Edits to a nanobody designed against a helix-turn-helix transcriptional regulator

The target was a helix-turn-helix transcriptional regulator from Lactobacillaceae.

Target sequence: MWNKIEKILKEKHMSIYRLAKESGVNENTLRNYKKNYSNPDGVDPSFKNVCKIADALNVSLDDLRDKEK

Starting nanobody sequence: QVQLQESGGGLVQAGGSLRLSCTTSGFDFNSYILSWFRQAPGEEREFVGEILAVFGITRYADSVKGRFTISRDNAKNTFYLQMNSLKTEDTAVYYCARISYRAVARGLNVYDPWGQGTQVTVSS

A model of the two together, with the target as the first chain:
């Protein structure tokens, strides 16, 4: 998921700080998602935070999905 | 047209298990949040749990946490409610419903459509 978010942020020239401000998701929470992207022991994003991130980025949930099954 | 149809309801003894199904059509299953609600006679409709289908992320009401599990089968456009350790207070009509992720992000409770409901009766 975070690899898709980071790609969209780069395309929109948007910082993690700006994403936190527009989504209402705490900045440290977003940075933890980035830090723990490849960590199997990392905490999964909360249900509501995934929805808030997608809404702030103006993308579909499918745009955030890794295409792996 | 957008449709949801519940199945799998019935009579079961306390301590038993039952699996409900919600078959969906007419929309992209993975673009929505899919939810289970229940309504006992004379009571308001109560949230049971929901799934963010594209990611498989779930959440549950405290009253069912640890006993109920939501899962999905994307190939069949179906999601399930596995109910274990059933109690008489779980007796209700169970409904599935759909909500957009934008509504959830904005704190809006706009579920559309709803299924017709399936009766679950738990006897002692």

Nothing was measured in the laboratory, and every structure and effect described here was computed.

The first mutant combined I33W in CDR1 with V54L in CDR2 (residues are numbered sequentially along each chain). In the starting design, which was the initial baseline, Ile33 rested against target Phe47, and Val54 against target Leu61, Asp62 and Arg65. The mutant was predicted to bind worse and was set aside. It could not be placed reliably on the target, so its contacts were unknown. Both edits enlarged a side chain that already reached the target, which may have crowded the interface.

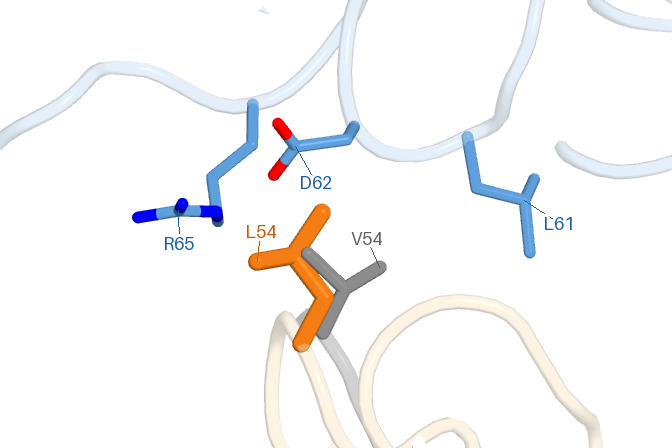
V54L overlaid on the baseline pose near target Leu61, Asp62 and Arg65, with the old side chain in gray, the new one in orange and target residues in blue. Each close-up shows one of several predicted models, with close polar atoms joined by dashes; some don't hold up in repeat predictions, and the text doesn't count them.

The second mutant paired I57L in CDR2 with R106K in CDR3. Ile57 had touched target Phe47, and Arg106 had formed a salt bridge with target Asp55. Computed binding was essentially unchanged, and the baseline stayed as it was. Leu57 still lay against Phe47, whereas Lys106 only grazed Asp55. The edits preserved hydrophobic character and positive charge, respectively, which may explain why the pair was tolerated even without the salt bridge.

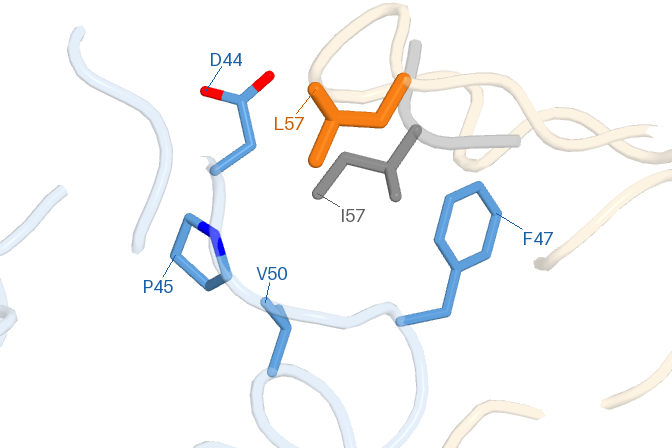
I57L with target Asp44, Pro45, Phe47 and Val50.

The third mutant carried L52M and F55E in CDR2 and Y101S in CDR3. Leu52 had contacted target Phe47, Val50 and Leu61, and Phe55 had lain among target Met1, Val50, Leu61, Leu64 and Arg65. Tyr101 had covered target Cys51, Ala54, Asp55, Ser60 and Leu61 and hydrogen-bonded to the backbone of Val59. Together the edits were expected to reduce affinity, and they were not kept. No dependable model of the complex emerged. Exchanging two well-packed rings for a carboxylate and a small polar group probably removed much nonpolar contact, although the three effects could not be separated.

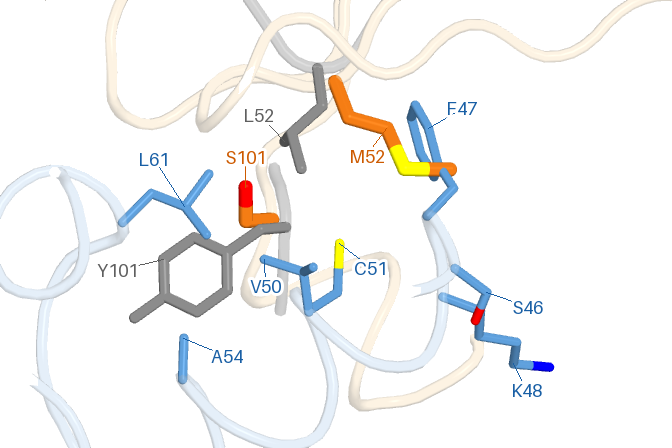
Y101S and L52M overlaid on the baseline pose, with target residues including Phe47, Val50, Cys51, Ala54 and Leu61.

The fourth mutant had one edit in each CDR: S31R, E50K and R102S. Ser31 had only brushed target Leu61, Glu50 had rested on target Phe47, and Arg102 had made a salt bridge to target Asp55 and a hydrogen bond to Asn58. Computed binding went down, so the starting design remained the baseline. The mutant's position on the target was uncertain. Serine was probably too short to replace the polar contacts of Arg102, but the new positive charges at positions 31 and 50 could also have been responsible.

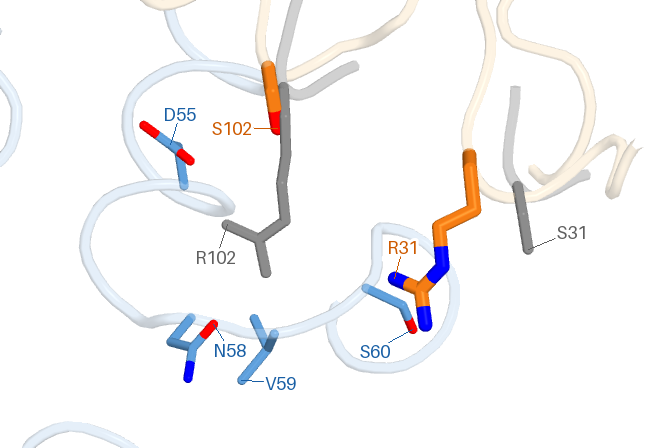
R102S and S31R with target Asp55, Asn58, Val59 and Ser60.

In the fifth mutant, S31K was combined with L52M. Ser31 had been at the fringe of the interface by target Leu61, and Leu52 had sat on the hydrophobic patch formed by target Phe47, Val50 and Leu61. This mutant was predicted to bind better and became the baseline. Lys31 made glancing contact with target Ser60 and Leu61, Met52 kept the partners of the leucine, and binder Ile57 lost its contact with Phe47. The flexible, unbranched methionine may have fitted the patch more comfortably, but the contacts did not clearly explain the gain or assign it to either edit.

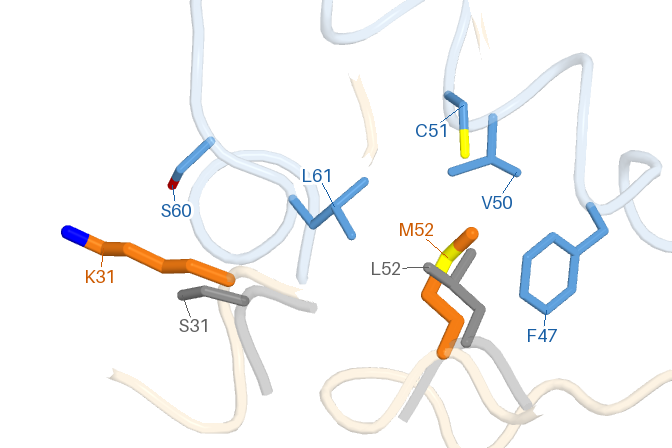
L52M and S31K with target Phe47, Val50, Cys51, Ser60 and Leu61.

The sixth mutant had the single CDR3 edit Y101H. Tyr101 had spanned target Cys51, Ala54 and Asp55 on one helix and the nearby Ser60 and Leu61, with a hydrogen bond to the backbone of Val59 in the intervening loop. The edit was predicted to strengthen binding and was carried forward. His101 retained all of these interactions. Elsewhere, binder Ile33 gained contact with target Leu61, Ile57 returned to target Phe47, and Asp28 came close to the like-charged target Asp62. The smaller ring may have let the nanobody settle more closely while still supplying the hydrogen bond.

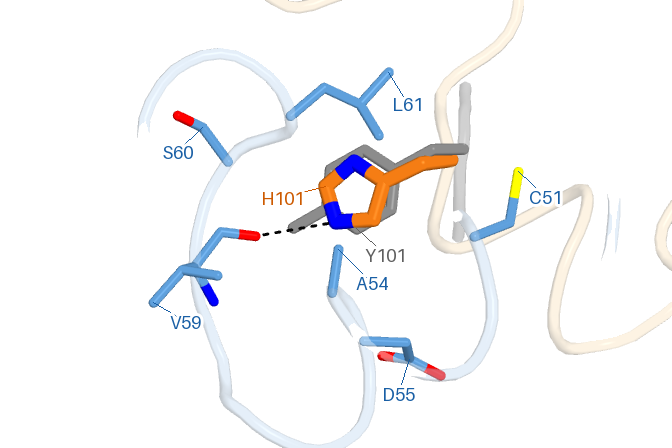
Y101H with target Cys51, Ala54, Asp55, Val59, Ser60 and Leu61.

The seventh mutant introduced M52D and F55K into CDR2. In the baseline, Met52 touched target Phe47, Val50 and Leu61, and Phe55 touched target Met1, Leu64 and Arg65. Computed binding fell sharply, and the edits were discarded. The prediction gave no trustworthy bound arrangement. Burying charged groups against a mostly nonpolar surface costs them their hydration, which was a likely cause, and Lys55 may also have been repelled by target Arg65.

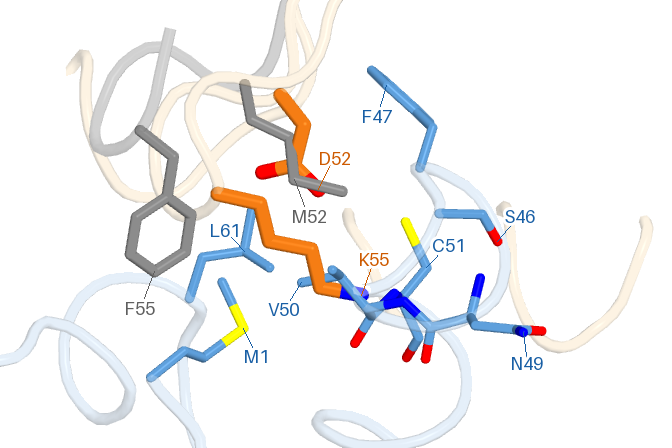
F55K and M52D overlaid on the baseline pose, with target residues including Met1, Phe47, Val50 and Leu61.

The eighth mutant joined I33L in CDR1 to R106K in CDR3. Ile33 had contacted target Phe47 and Leu61, and Arg106 had been paired with target Asp55. The combination was predicted to weaken binding and was not adopted. Leu33 kept both partners and added target Cys51, while Lys106 again made only marginal contact with Asp55. The lost salt bridge may have mattered, but R106K had been tolerated in the second mutant, so the altered branching at position 33 was also a plausible cause.

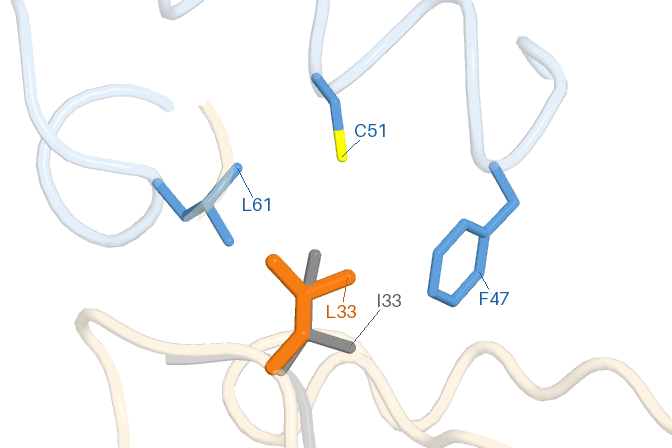
I33L with target Phe47, Cys51 and Leu61.

The ninth mutant comprised E50I and I57L in CDR2 and R102N in CDR3. Glu50 and Ile57 had both lain against target Phe47. Arg102 had rested on target Asp55, forming a salt bridge with it and a hydrogen bond with Asn58. These edits were expected to enhance affinity, and all three entered the baseline. Ile50 and Leu57 both contacted Phe47, and Asn102 touched and hydrogen-bonded to Asp55 without reaching Asn58. Replacing a carboxylate beside an aromatic ring with a hydrocarbon side chain was a reasonable source of the gain, although this mutant did not isolate it.

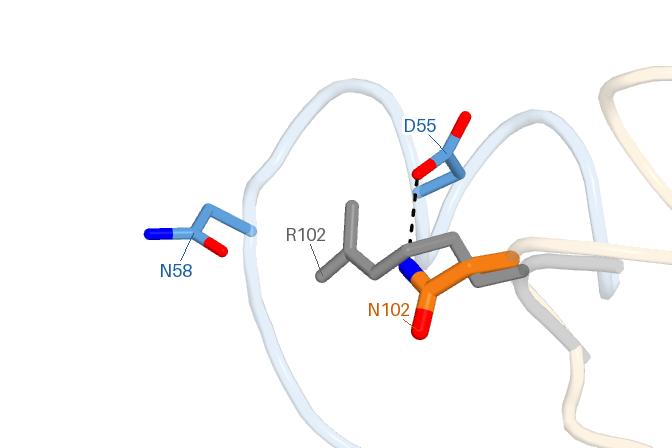
R102N with target Asp55 and Asn58.

The tenth mutant carried only I33P, at the CDR1 position that bridged target Phe47 and Leu61. It was predicted to bind much worse, and Ile33 was retained. Its contacts could not be modelled with confidence. Proline offers less reach than isoleucine, restricts the backbone and lacks an amide hydrogen, so it may have both removed packing and distorted the end of the loop.

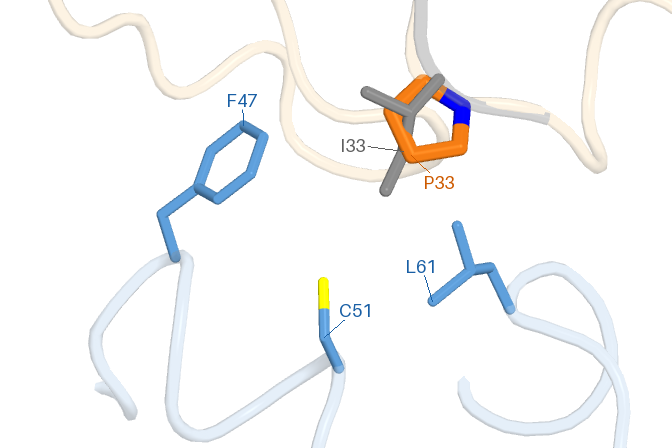
I33P overlaid on the baseline pose, with target Phe47, Cys51 and Leu61.

The eleventh mutant restored two starting residues through I50E and H101Y. Ile50 had touched target Phe47, and His101 had occupied the site lined by target Cys51, Ala54, Asp55, Ser60 and Leu61, bonding to the Val59 backbone. Computed binding went down steeply, and the baseline was unchanged. Glu50 and Tyr101 had the same partners as the residues they replaced. In CDR1, however, Lys31 lost contact with target Ser60, Ile33 lost target Leu61, and Asp28 moved away from target Asp62. The larger ring, the restored charge or both may have altered how the nanobody was seated.

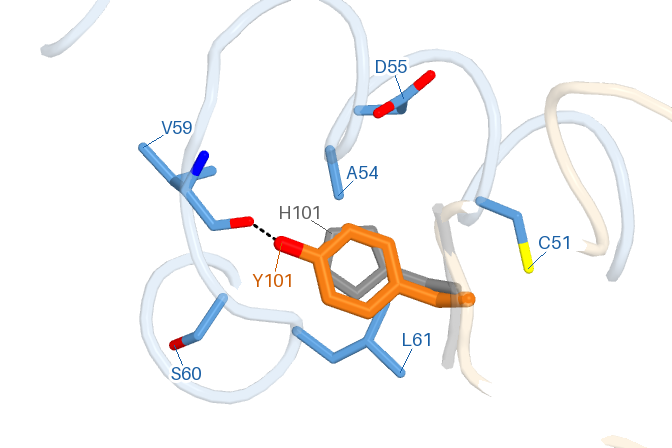
H101Y with target Cys51, Ala54, Asp55, Val59, Ser60 and Leu61.

The twelfth mutant combined I33L with F55I. Ile33 had contacted target Phe47 and Leu61, and the Phe55 ring had reached target Met1, Val50, Leu64 and Arg65. The pair was expected to reduce affinity greatly and was dropped. Leu33 touched only Phe47, and Ile55 only Met1 and Leu61. Binder Asn30 gained a hydrogen bond between its backbone and that of target Leu61, but binder Asp28, Lys31 and Arg59 parted from target Asp62, Ser60 and Phe47, respectively. Because both replacements were hydrophobic, the result suggested that size and shape also mattered at one or both positions.

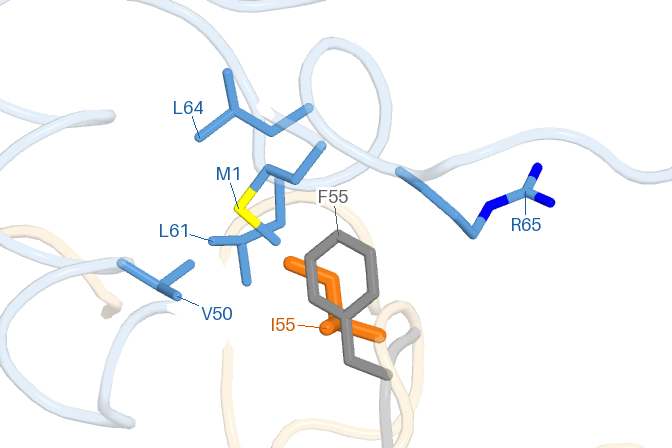
F55I with target Met1, Val50, Leu61, Leu64 and Arg65.

The thirteenth mutant returned two CDR2 positions to their starting residues with I50E and M52L. Ile50 had rested on target Phe47, and Met52 on target Phe47, Val50 and Leu61. The edits were predicted to weaken binding substantially, and neither was kept. Glu50 and Leu52 preserved those contacts, but binder Ile33 no longer reached Leu61 and binder Leu57 no longer reached Phe47. Ile50, Met52 or both may therefore have helped their neighbours fit around the hydrophobic patch.

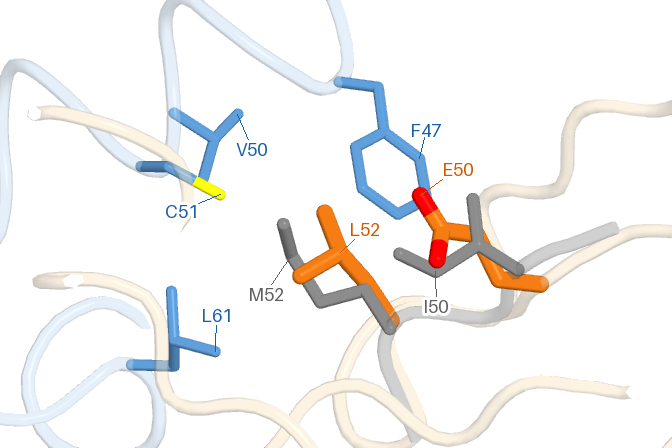
M52L and I50E with target Phe47, Val50, Cys51 and Leu61.

The fourteenth mutant had the lone edit R106T, at the CDR3 residue that formed a salt bridge with target Asp55. A large drop in computed binding followed, and Arg106 stayed in the baseline. No reliable placement on the target was obtained. Threonine is short and neutral, whereas lysine, tolerated in one of the two mutants that carried it, is long and positive. A positive charge near Asp55 thus seemed important, perhaps more so once binder Arg102 had been replaced.

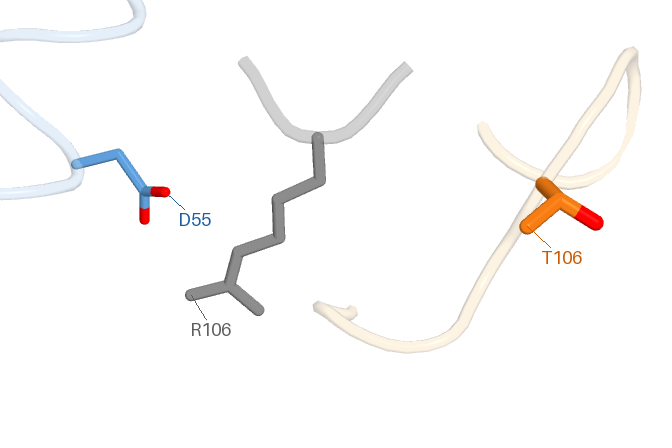
R106T overlaid on the baseline pose, with target Asp55.

The fifteenth mutant carried V54R in CDR2, where Val54 had lain against target Leu61 and Arg65. It was predicted to bind far worse and was not taken forward. The modelled complex was too uncertain for new contacts to be assigned. Arginine may have been too large for the space and repelled by target Arg65. A size limit would also fit the first mutant, although V54L had been accompanied there by another edit.

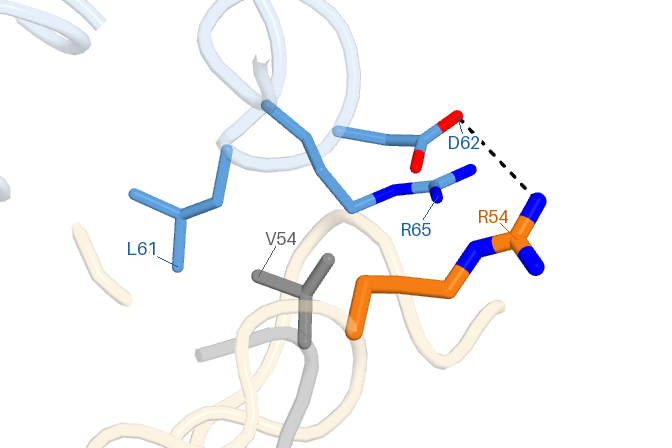
V54R with target Leu61, Asp62 and Arg65.

The sixteenth mutant contained H101Y alone. His101 had touched target Cys51, Ala54, Asp55, Ser60 and Leu61 and hydrogen-bonded to the Val59 backbone. The edit was expected to reduce affinity markedly, so histidine was retained. Tyr101 kept the hydrogen bond and every partner except Ser60. Binder Asn30 gained a backbone hydrogen bond with target Leu61, and binder Phe55 also came to touch Leu61, but Asp28, Lys31 and Ile33 in CDR1 drew away from target Asp62, Ser60 and Leu61, respectively. Together with the sixth and eleventh mutants, this suggested that the smaller ring at position 101 allowed CDR1 to pack more favorably.

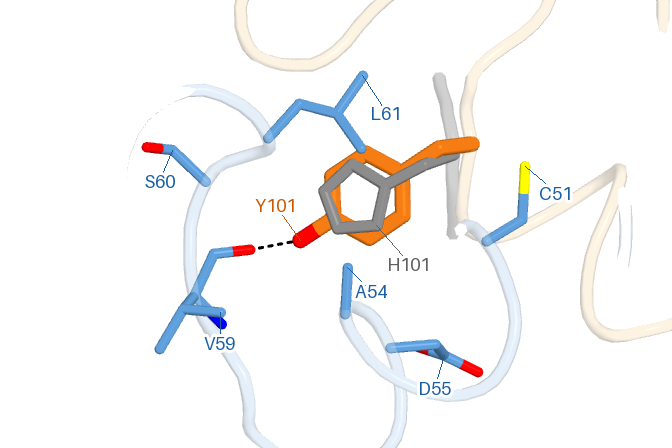
H101Y beside target Cys51, Ala54, Asp55, Val59, Ser60 and Leu61.

The best design overall was the ninth mutant, which had accumulated S31K, E50I, L52M, I57L, Y101H and R102N. It was predicted to bind far better than the starting nanobody, and its interface was modelled with moderate confidence.

Final nanobody sequence: QVQLQESGGGLVQAGGSLRLSCTTSGFDFNKYILSWFRQAPGEEREFVGIIMAVFGLTRYADSVKGRFTISRDNAKNTFYLQMNSLKTEDTAVYYCARISHNAVARGLNVYDPWGQGTQVTVSS

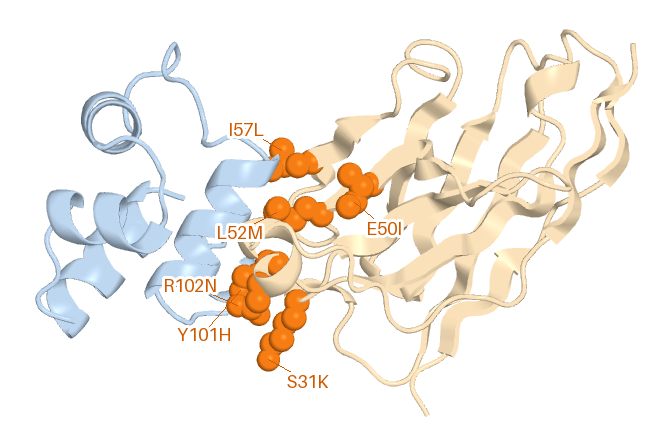
The whole final complex, with the target in pale blue, the nanobody in pale orange and the side chains that differ from the start as orange spheres.

Taken together, the predictions favored a binder that covered target Phe47, Val50 and Leu61 with closely fitted nonpolar side chains. These were isoleucine at binder positions 33 and 50, methionine at 52, a small valine at 54, and a phenylalanine at 55 that extended to target Met1, Leu64 and Arg65. Either leucine or isoleucine appeared acceptable at 57. In CDR3, the clearest preferences were for histidine over tyrosine at 101, bonded to the target Val59 backbone, and for a long, positive side chain at 106 facing target Asp55, while Val104 and Ala105 covered target Cys51. Binder Lys31 and Asn102 suited the polar rim, although their value, like that of Ile50, Met52 and Phe55, was inferred only from combined edits. The predictions argued against proline at 33, arginine at 54 and threonine at 106 and, less directly, against charge at 50, 52 or 55 and changes of size or branching at 33, 54 and 55.